# Stepwise mutation of a nanobody against a bacterial lumazine-binding protein

Target, a bacterial lumazine-binding protein: MTNDTLDIQRIRQTVQLYFDGMYRSDVEKLKKAFHPSAALMGYFSGNLTRLPLEKWLEMVAARPSPAKNGEEYNMSLVSMDLTETVAVVKVRDYYLGLWFTDYLSLLKIEDTWRIVNKIFHHEPKVKAL

Starting nanobody, numbered sequentially along the chain: QVQLVESGGGLVQAGGSLRLSCAASGFTNIPAIYWWYRQAPGKEREWVAAIITNDGYTWYADSVKGRFTISRDNAKNTVYLQMNSLKPEDTAVYYCNVYLFLRGGDVDMYWGQGTQVTVSA

Structure prediction before any mutation:
Amino acid sequence: MTNDTLDIQRIRQTVQLYFDGMYRSDVEKLKKAFHPSAALMGYFSGNLTRLPLEKWLEMVAARPSPAKNGEEYNMSLVSMDLTETVAVVKVRDYYLGLWFTDYLSLLKIEDTWRIVNKIFHHEPKVKAL
Amino acid sequence: QVQLVESGGGLVQAGGSLRLSCAASGFTNIPAIYWWYRQAPGKEREWVAAIITNDGYTWYADSVKGRFTISRDNAKNTVYLQMNSLKPEDTAVYYCNVYLFLRGGDVDMYWGQGTQVTVSA
């Protein structure tokens, strides 16, 4: 297996932790997928949202998971751009009734890849007040 | 202090209707998403309907689409859940929840105390 092939496989494993963590509200899987210093930013309801990882994990834990709400699993990797120790992954996920497009920035830390930043967009767009 | 107070619950026969209210206080002019959740005995809480205050966009869980309608009266700072064609499986405590989108990107979340809805066969 080449170094690029192994890195692609490991990035996909981290992204799968992210998907499973989102689908089942599994905070421990999300903690494994993300670097502790990660932050999430995007526009939600037309307003800039800026969440440190720990705050976002609290919000995830406070509400029912897509799985418990009977949602079908709809989470997929769209594209990946990898250079040595850095990567950007575009994903699409259906989460609690809304479609999201996420761009995940990842770093290779030892033998694992960790998400260090998430920016997101949801459909449909909502005009800000 | 932010408060959410649900009302309008009660006992109704299958096929009937109820209208729930969630009266909000303690904030003004803050962009928000309101959610209705429900929790049946022995089950985990689930969301059923949501509304965004900016333009009134709404969306629903599949289990209630076509039967439930969420709406808002901005003047009364109140969100409603109109529940039609009720089924015994709609029996639950219904909770109002709000996400407030603060300046700087922070998000606050508040829950109401809940109102009981019982649908008899």
């Amino acid at each position: 297996m080449t170094n690029d092939t192994l890195d692609i496989q490991r990035i996909r494993q981290t992204v799968q932790l992210y998907f499973d963590g989102m689908y089942r509200s599994d905070v421990e899987k999300l903690k494994k997928a993300f670097h502790p210093s990660a932050a999430l930013m995007g526009y939600f309801s037309g307003n800039l949202t800026r969440l440190p990882l720990e705050k976002w994990l609290e919000m995830v834990a406070a509400r029912p998971s897509p799985a418990k709400n009977g949602e079908e699993y709809n989470m997929s990797l769209v594209s990946m751009d990898l250079t040595e120790t850095v990567a950007v992954v575009k994903v699409r996920d259906y989460y609690l009734g809304l479609w999201f497009t996420d761009y995940l920035s990842l770093l290779k830390i030892e033998d694992t890849w960790r998400i260090v930043n998430k920016i997101f967009h949801h459909e449909p767009k909502v005009k800000a007040l | 202090q932010v408060q959410l107070v649900e009302s309008g619950g009660g006992l109704v026969q299958a096929g009937g209707s109820l209208r729930l209210s969630c009266a909000a206080s303690g904030f003004t002019n803050i962009p928000a998403i309101y959610w209705w959740y429900r929790q049946a005995p022995g089950k985990e809480r689930e969301w059923v309907a949501a509304i965004i205050t900016n333009d009134g966009y709404t969306w629903y869980a599949d289990s209630v689409k076509g039967r439930f309608t969420i709406s808002r009266d901005n003047a009364k700072n109140t969100v409603y859940l109109q529940m039609n064609s009720l089924k015994p499986e709609d029996t639950a405590v219904y909770y109002c929840n709000v996400y407030l989108f603060l300046r700087g990107g922070d998000v606050d979340m508040y829950w109401g105390q809940g109102t009981q809805v019982t649908v008899s066969a």

All structures and binding outcomes here are computed predictions, not measurements.

Step 1. G105P replaces a CDR3 glycine whose backbone hydrogen-bonds to that of target Arg50. With this mutation, the binder is predicted to underperform its parent, the starting design. Pro105 keeps the bond and contacts target Leu48, Thr49 and Arg50, but binder Val107 loses its backbone hydrogen bond to target Lys55. The rigid proline may shift the loop at a cost that the added contacts do not repay.

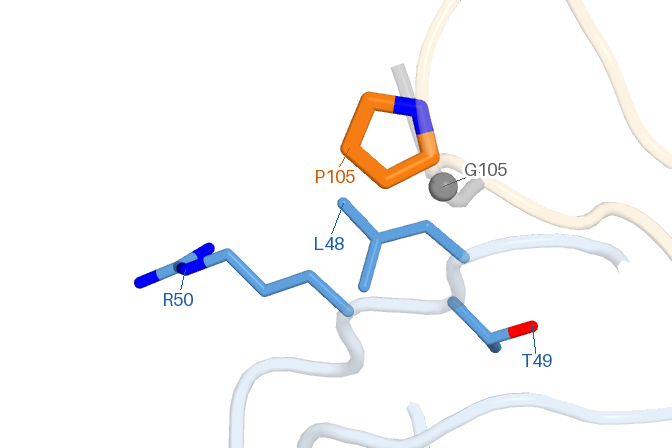
G105P beside target Leu48, Thr49 and Arg50, with the old residue in gray, the new one in orange and target residues in blue. Throughout, dashed lines are the polar contacts of just the one model drawn; the text goes by what most predictions agree on, which may be fewer bonds.

Step 2. W35Y/N54V changes Trp35 in CDR1, which grazes target Leu96, and Asn54 in CDR2, which hydrogen-bonds to the backbone of target Ser45. The pair greatly weakens the predicted interaction. No reliable bound structure emerges, so the effects of the smaller ring and the lost amide cannot be separated.

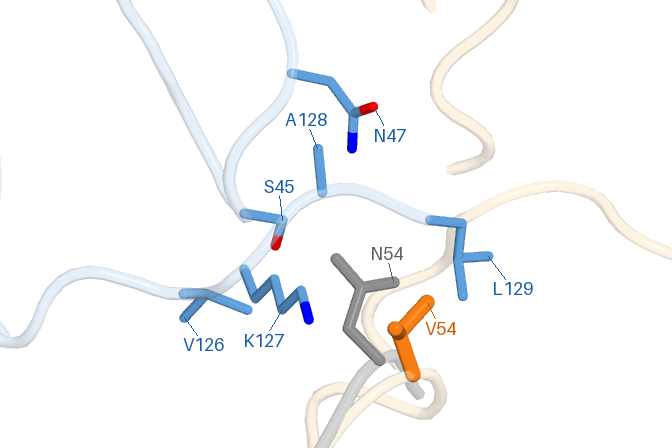
N54V, overlaid on the parent's pose, near target Ser45 and Asn47.

Step 3. P31A/G105Y alters Pro31 in CDR1, which rests on target Asn47, and the glycine paired with target Arg50. When these mutations enter the parent, predicted binding is essentially unchanged, and they are not kept. Ala31 touches target Leu129 instead, while Tyr105 preserves the backbone bond and lies against target Leu48, Thr49 and Arg50. Position 105 appears to have room for a large neutral side chain.

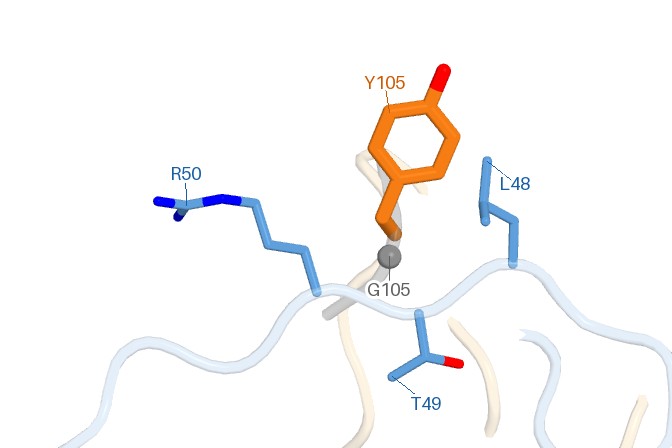
G105Y beside target Leu48, Thr49 and Arg50.

Step 4. N54K/Y99F replaces Asn54, the partner of target Ser45, and Tyr99 in CDR3, which contacts target Met59 and hydrogen-bonds to Arg63. If both were made, binding would be expected to stay about the same, so the parent stands. Lys54 finds no stable partner, and Phe99 sits against target Phe44 and Met59. Both hydrogen bonds seem dispensable, although gains elsewhere, including a salt bridge from binder Asp108 to target Lys55, may offset their loss.

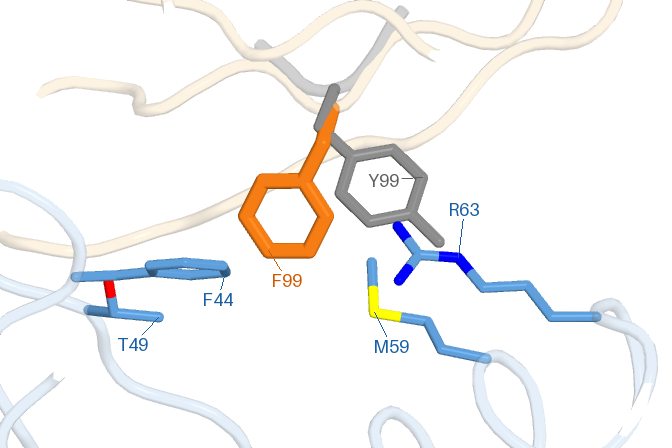
Y99F among target Phe44, Thr49, Met59 and Arg63.

Step 5. G105R/V107A changes the glycine opposite target Arg50 and also Val107, which contacts target Leu51 and bonds through its backbone to Lys55. As long as this pair is included, the binder is predicted to fall far below the parent. The complex cannot be modelled with confidence. A positive charge near target Arg50 or reduced hydrophobic contact with Leu51 could be responsible.

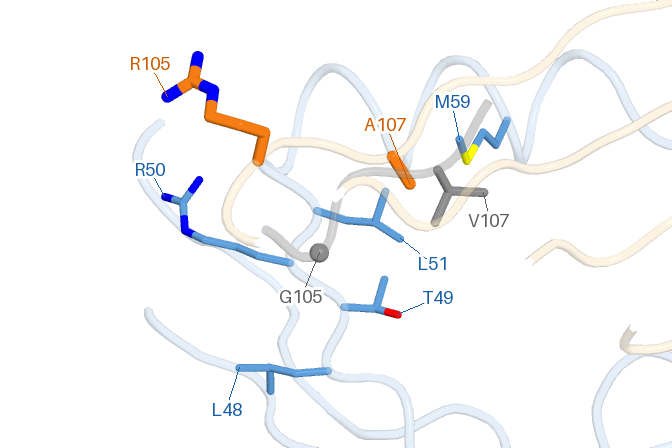
G105R/V107A near target Thr49, Arg50, Leu51 and Met59.

Step 6. G105E alone puts a glutamate at the backbone pairing with target Arg50. This mutation sharply weakens the computed interaction and leaves no dependable binding geometry. Although a salt bridge to the arginine might seem likely, the result suggests that charge is poorly accommodated here. Bulk alone is a weaker explanation, since tyrosine fits in step 3.

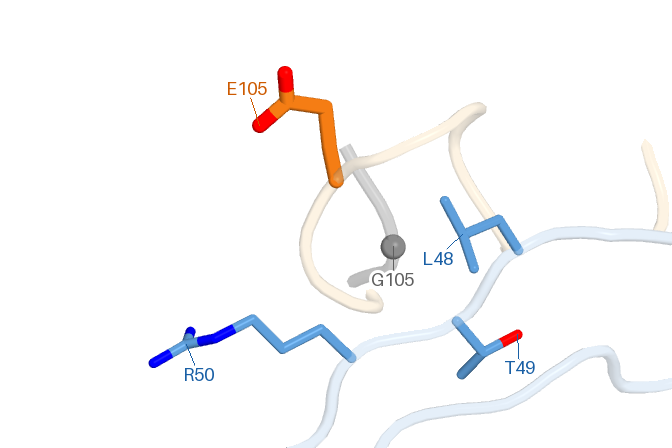
G105E beside target Leu48, Thr49 and Arg50.

Step 7. N54K, now on its own, removes the amide that bonds to the backbone of target Ser45. When it is introduced, modelled binding hardly changes, and the starting design remains the parent. Lys54 bonds to the backbone of neighboring target Gly46, plausibly an even exchange of polar contacts.

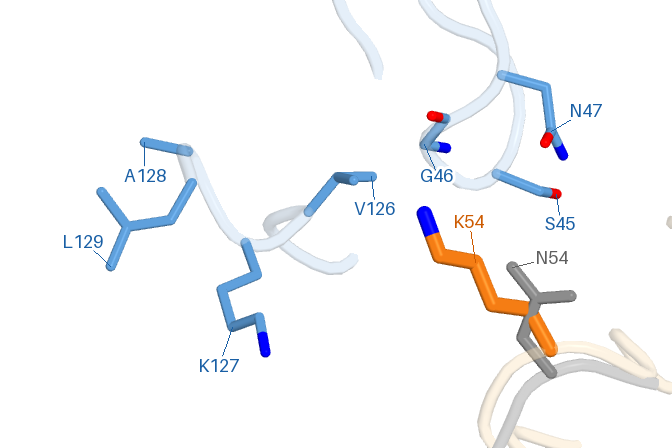
N54K near target Ser45, Gly46 and Asn47.

Step 8. Y57F/F101L alters Tyr57 in CDR2, which lies on target Pro124, and Phe101 in CDR3, which contacts target Phe44 and Asn47. With both made, binding is expected to improve, and this variant becomes the parent. Phe57 adds contact with target Leu98, Leu101 retains only Asn47, and binder Val107 reaches target Thr49. A ring without a hydroxyl may better suit the nonpolar leucine and proline, but neither mutation is tested alone.

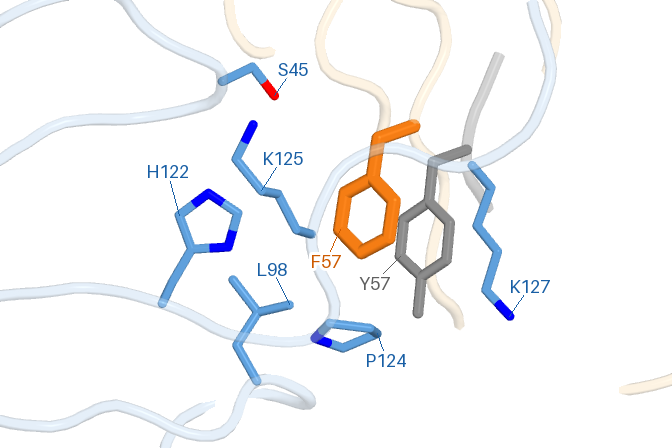
Y57F near target Leu98, His122 and Pro124.

Step 9. D55F/G56Y places aromatic rings at two CDR2 positions: Asp55, which hydrogen-bonds to target Ser45, and Gly56, which has no lasting target contact. A binder carrying both is predicted to underperform the parent. Phe55 touches target Ser45 and Val126 without the hydrogen bond, and Tyr56 remains unengaged. Losing either the polar bond or the glycine's backbone freedom could explain the decline.

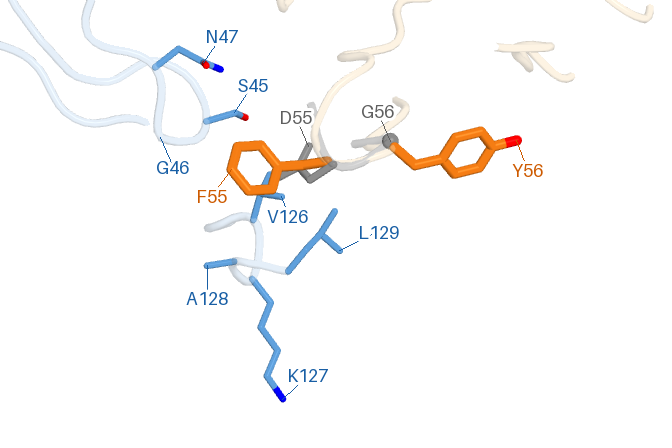
D55F/G56Y near target Ser45, Gly46 and Val126.

Step 10. I52R/D108E replaces Ile52 in CDR2, seated against target Phe44 and Ser45, and Asp108 in CDR3, which only brushes target Lys55. The pair severely weakens the predicted interaction, and no credible complex is obtained. A long, charged arginine beside the target's phenylalanine is the likelier cause, though the milder change at 108 cannot be excluded.

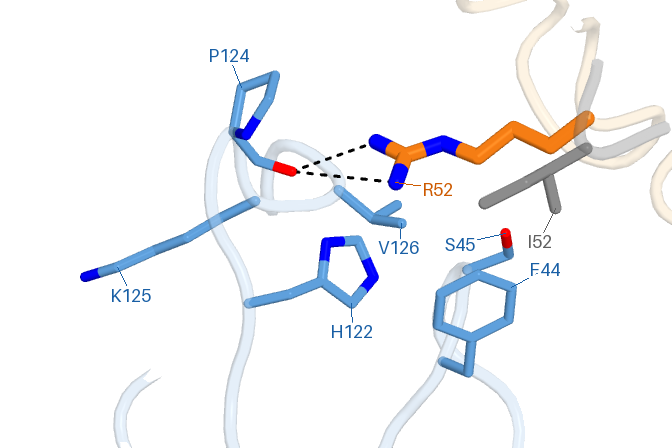
I52R near target Phe44, Ser45 and His122.

Step 11. N54R/G105D changes two residues that bond to the target backbone, Asn54 at Ser45 and Gly105 at Arg50. When both are introduced, predicted binding is far weaker, and the binder cannot be placed reliably. Because position 54 tolerates lysine while G105E alone is damaging, suspicion falls mainly on Asp105.

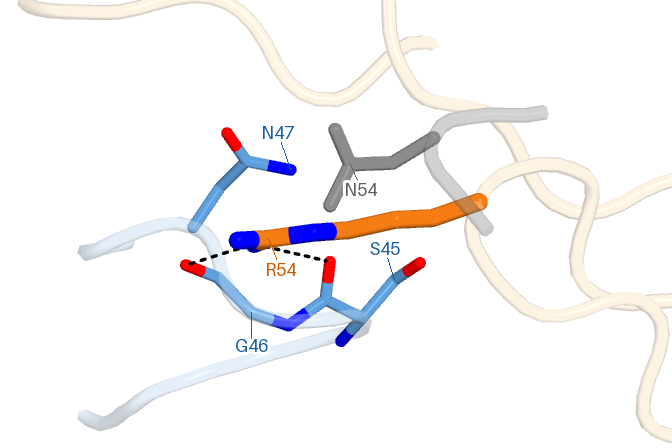
N54R beside target Ser45, Gly46 and Asn47.

Step 12. T58S/Y99V shortens Thr58 in CDR2, which has no consistent target contact, and Tyr99, which touches target Met59 and hydrogen-bonds to Arg63. With these made, binding is predicted to improve greatly, and the variant becomes the parent. Ser58 stays unengaged, Val99 contacts only Met59, and binder Trp35 now settles against target Leu96. The smaller valine may let the surfaces fit more closely than an aromatic ring allows, although an indirect contribution from Ser58 remains possible.

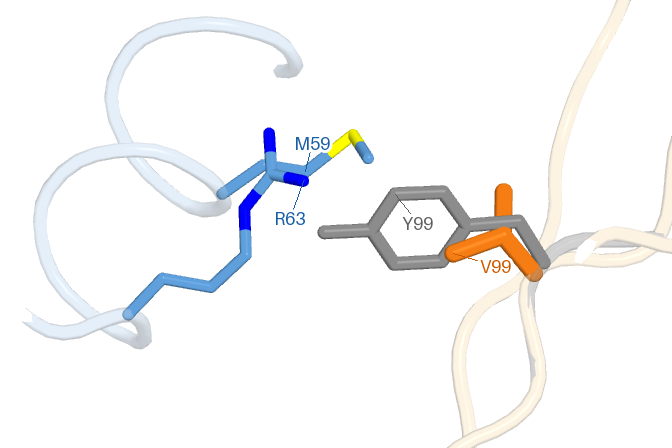
Y99V beside target Met59 and Arg63.

Step 13. D108Y exchanges the aspartate in marginal contact with target Lys55 for an aromatic residue. With it included, the binder is expected to track the parent closely, and the mutation is not kept. Tyr108 likewise only skims the lysine, which probably explains the tolerance. A new hydrogen bond from binder Tyr37 to target Arg63 brings no evident benefit.

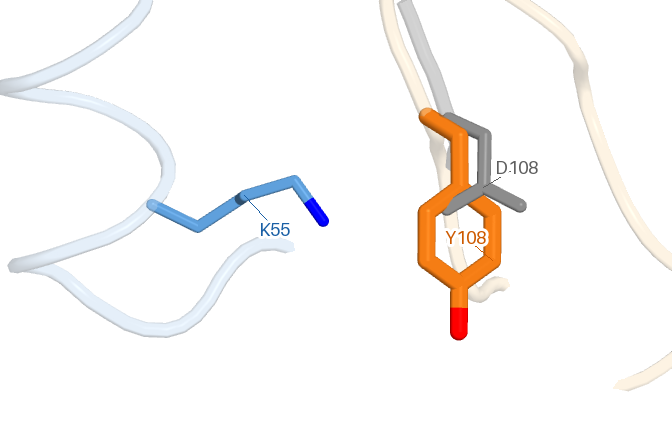
D108Y beside target Lys55.

Step 14. M109W enlarges a CDR3 residue that rests on target Met59. The mutation strengthens the predicted interaction and is carried into the parent. Trp109 spans Lys55, Glu58 and Met59 on a target helix. Its broad indole probably covers both the methionine and the aliphatic portions of the charged side chains.

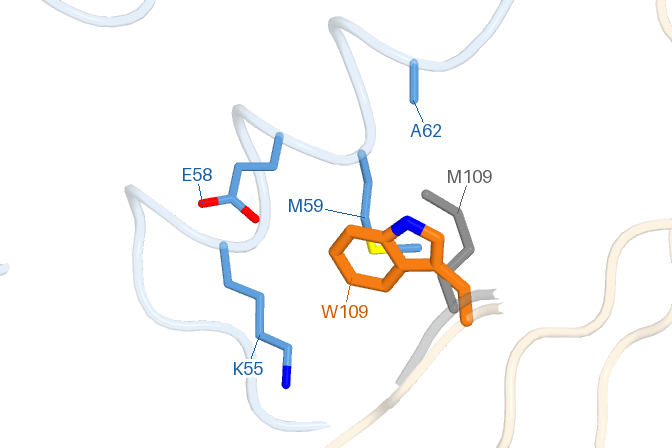
M109W near target Lys55, Glu58, Met59 and Ala62.

Step 15. I52L swaps the isoleucine against target Phe44 and Ser45 for its isomer. If it were made, binding would be expected to suffer, so the parent is retained. Leu52 keeps the contact with Phe44 but loses Ser45, suggesting that side-chain branching matters here as well as hydrophobicity.

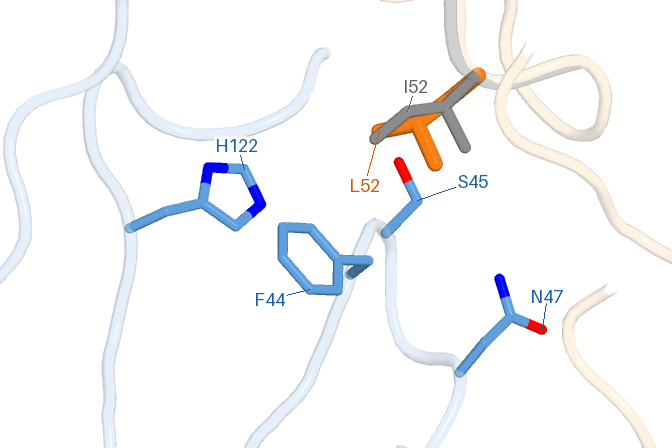
I52L near target Phe44, Ser45, Asn47 and His122.

The best design is the product of step 14. It carries Y57F/T58S/Y99V/F101L/M109W and is predicted to bind far better than the starting nanobody, with a confidently modelled interface.

Final sequence: QVQLVESGGGLVQAGGSLRLSCAASGFTNIPAIYWWYRQAPGKEREWVAAIITNDGFSWYADSVKGRFTISRDNAKNTVYLQMNSLKPEDTAVYYCNVVLLLRGGDVDWYWGQGTQVTVSA

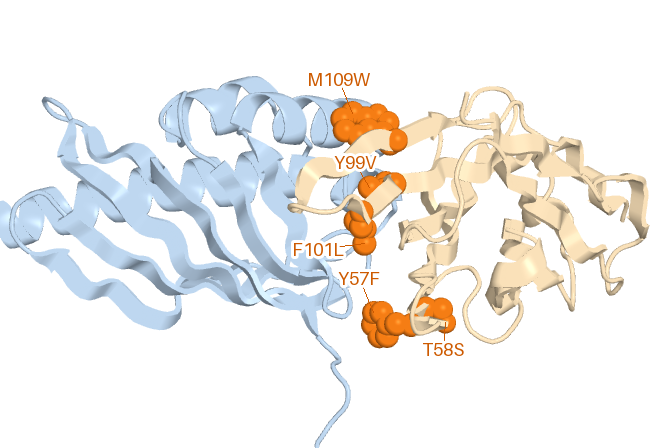
The final complex, with the target in pale blue, the binder in pale orange and side chains that differ from the start as orange spheres.

Against this target, the predictions favor hydrophobic side chains sized to their sites. In CDR3, the favored design has a broad tryptophan at 109 on the target helix, a compact valine at 99 beside target Met59 and a leucine at 101 on target Asn47. In CDR2, it has isoleucine at 52 against target Phe44 and Ser45, and phenylalanine at 57 against target Leu98, His122 and Pro124. The preferences at 52 and 109 rest on single mutations, whereas those at 57, 99 and 101 come from pairs.

Several unchanged binder residues also carry the modelled interface. Gly105 pairs with the backbone of target Arg50, Val107 covers target Thr49 and Leu51, and Asn54 and Asp55 hydrogen-bond to target Ser45. Binder Trp35, Trp47 and Trp59 engage the target stretch from Leu96 to Leu98, while framework Tyr37 and Glu44, neither of them varied, meet target Pro64 and Lys68.

Binder positions 54 and 108 tolerate some change. The predictions disfavor charge or proline at 105, replacement of Ile52, and paired aromatic residues at 55 and 56. Added contacts alone do not ensure better predicted binding, and the largest gain accompanies smaller side chains and the loss of a hydrogen bond.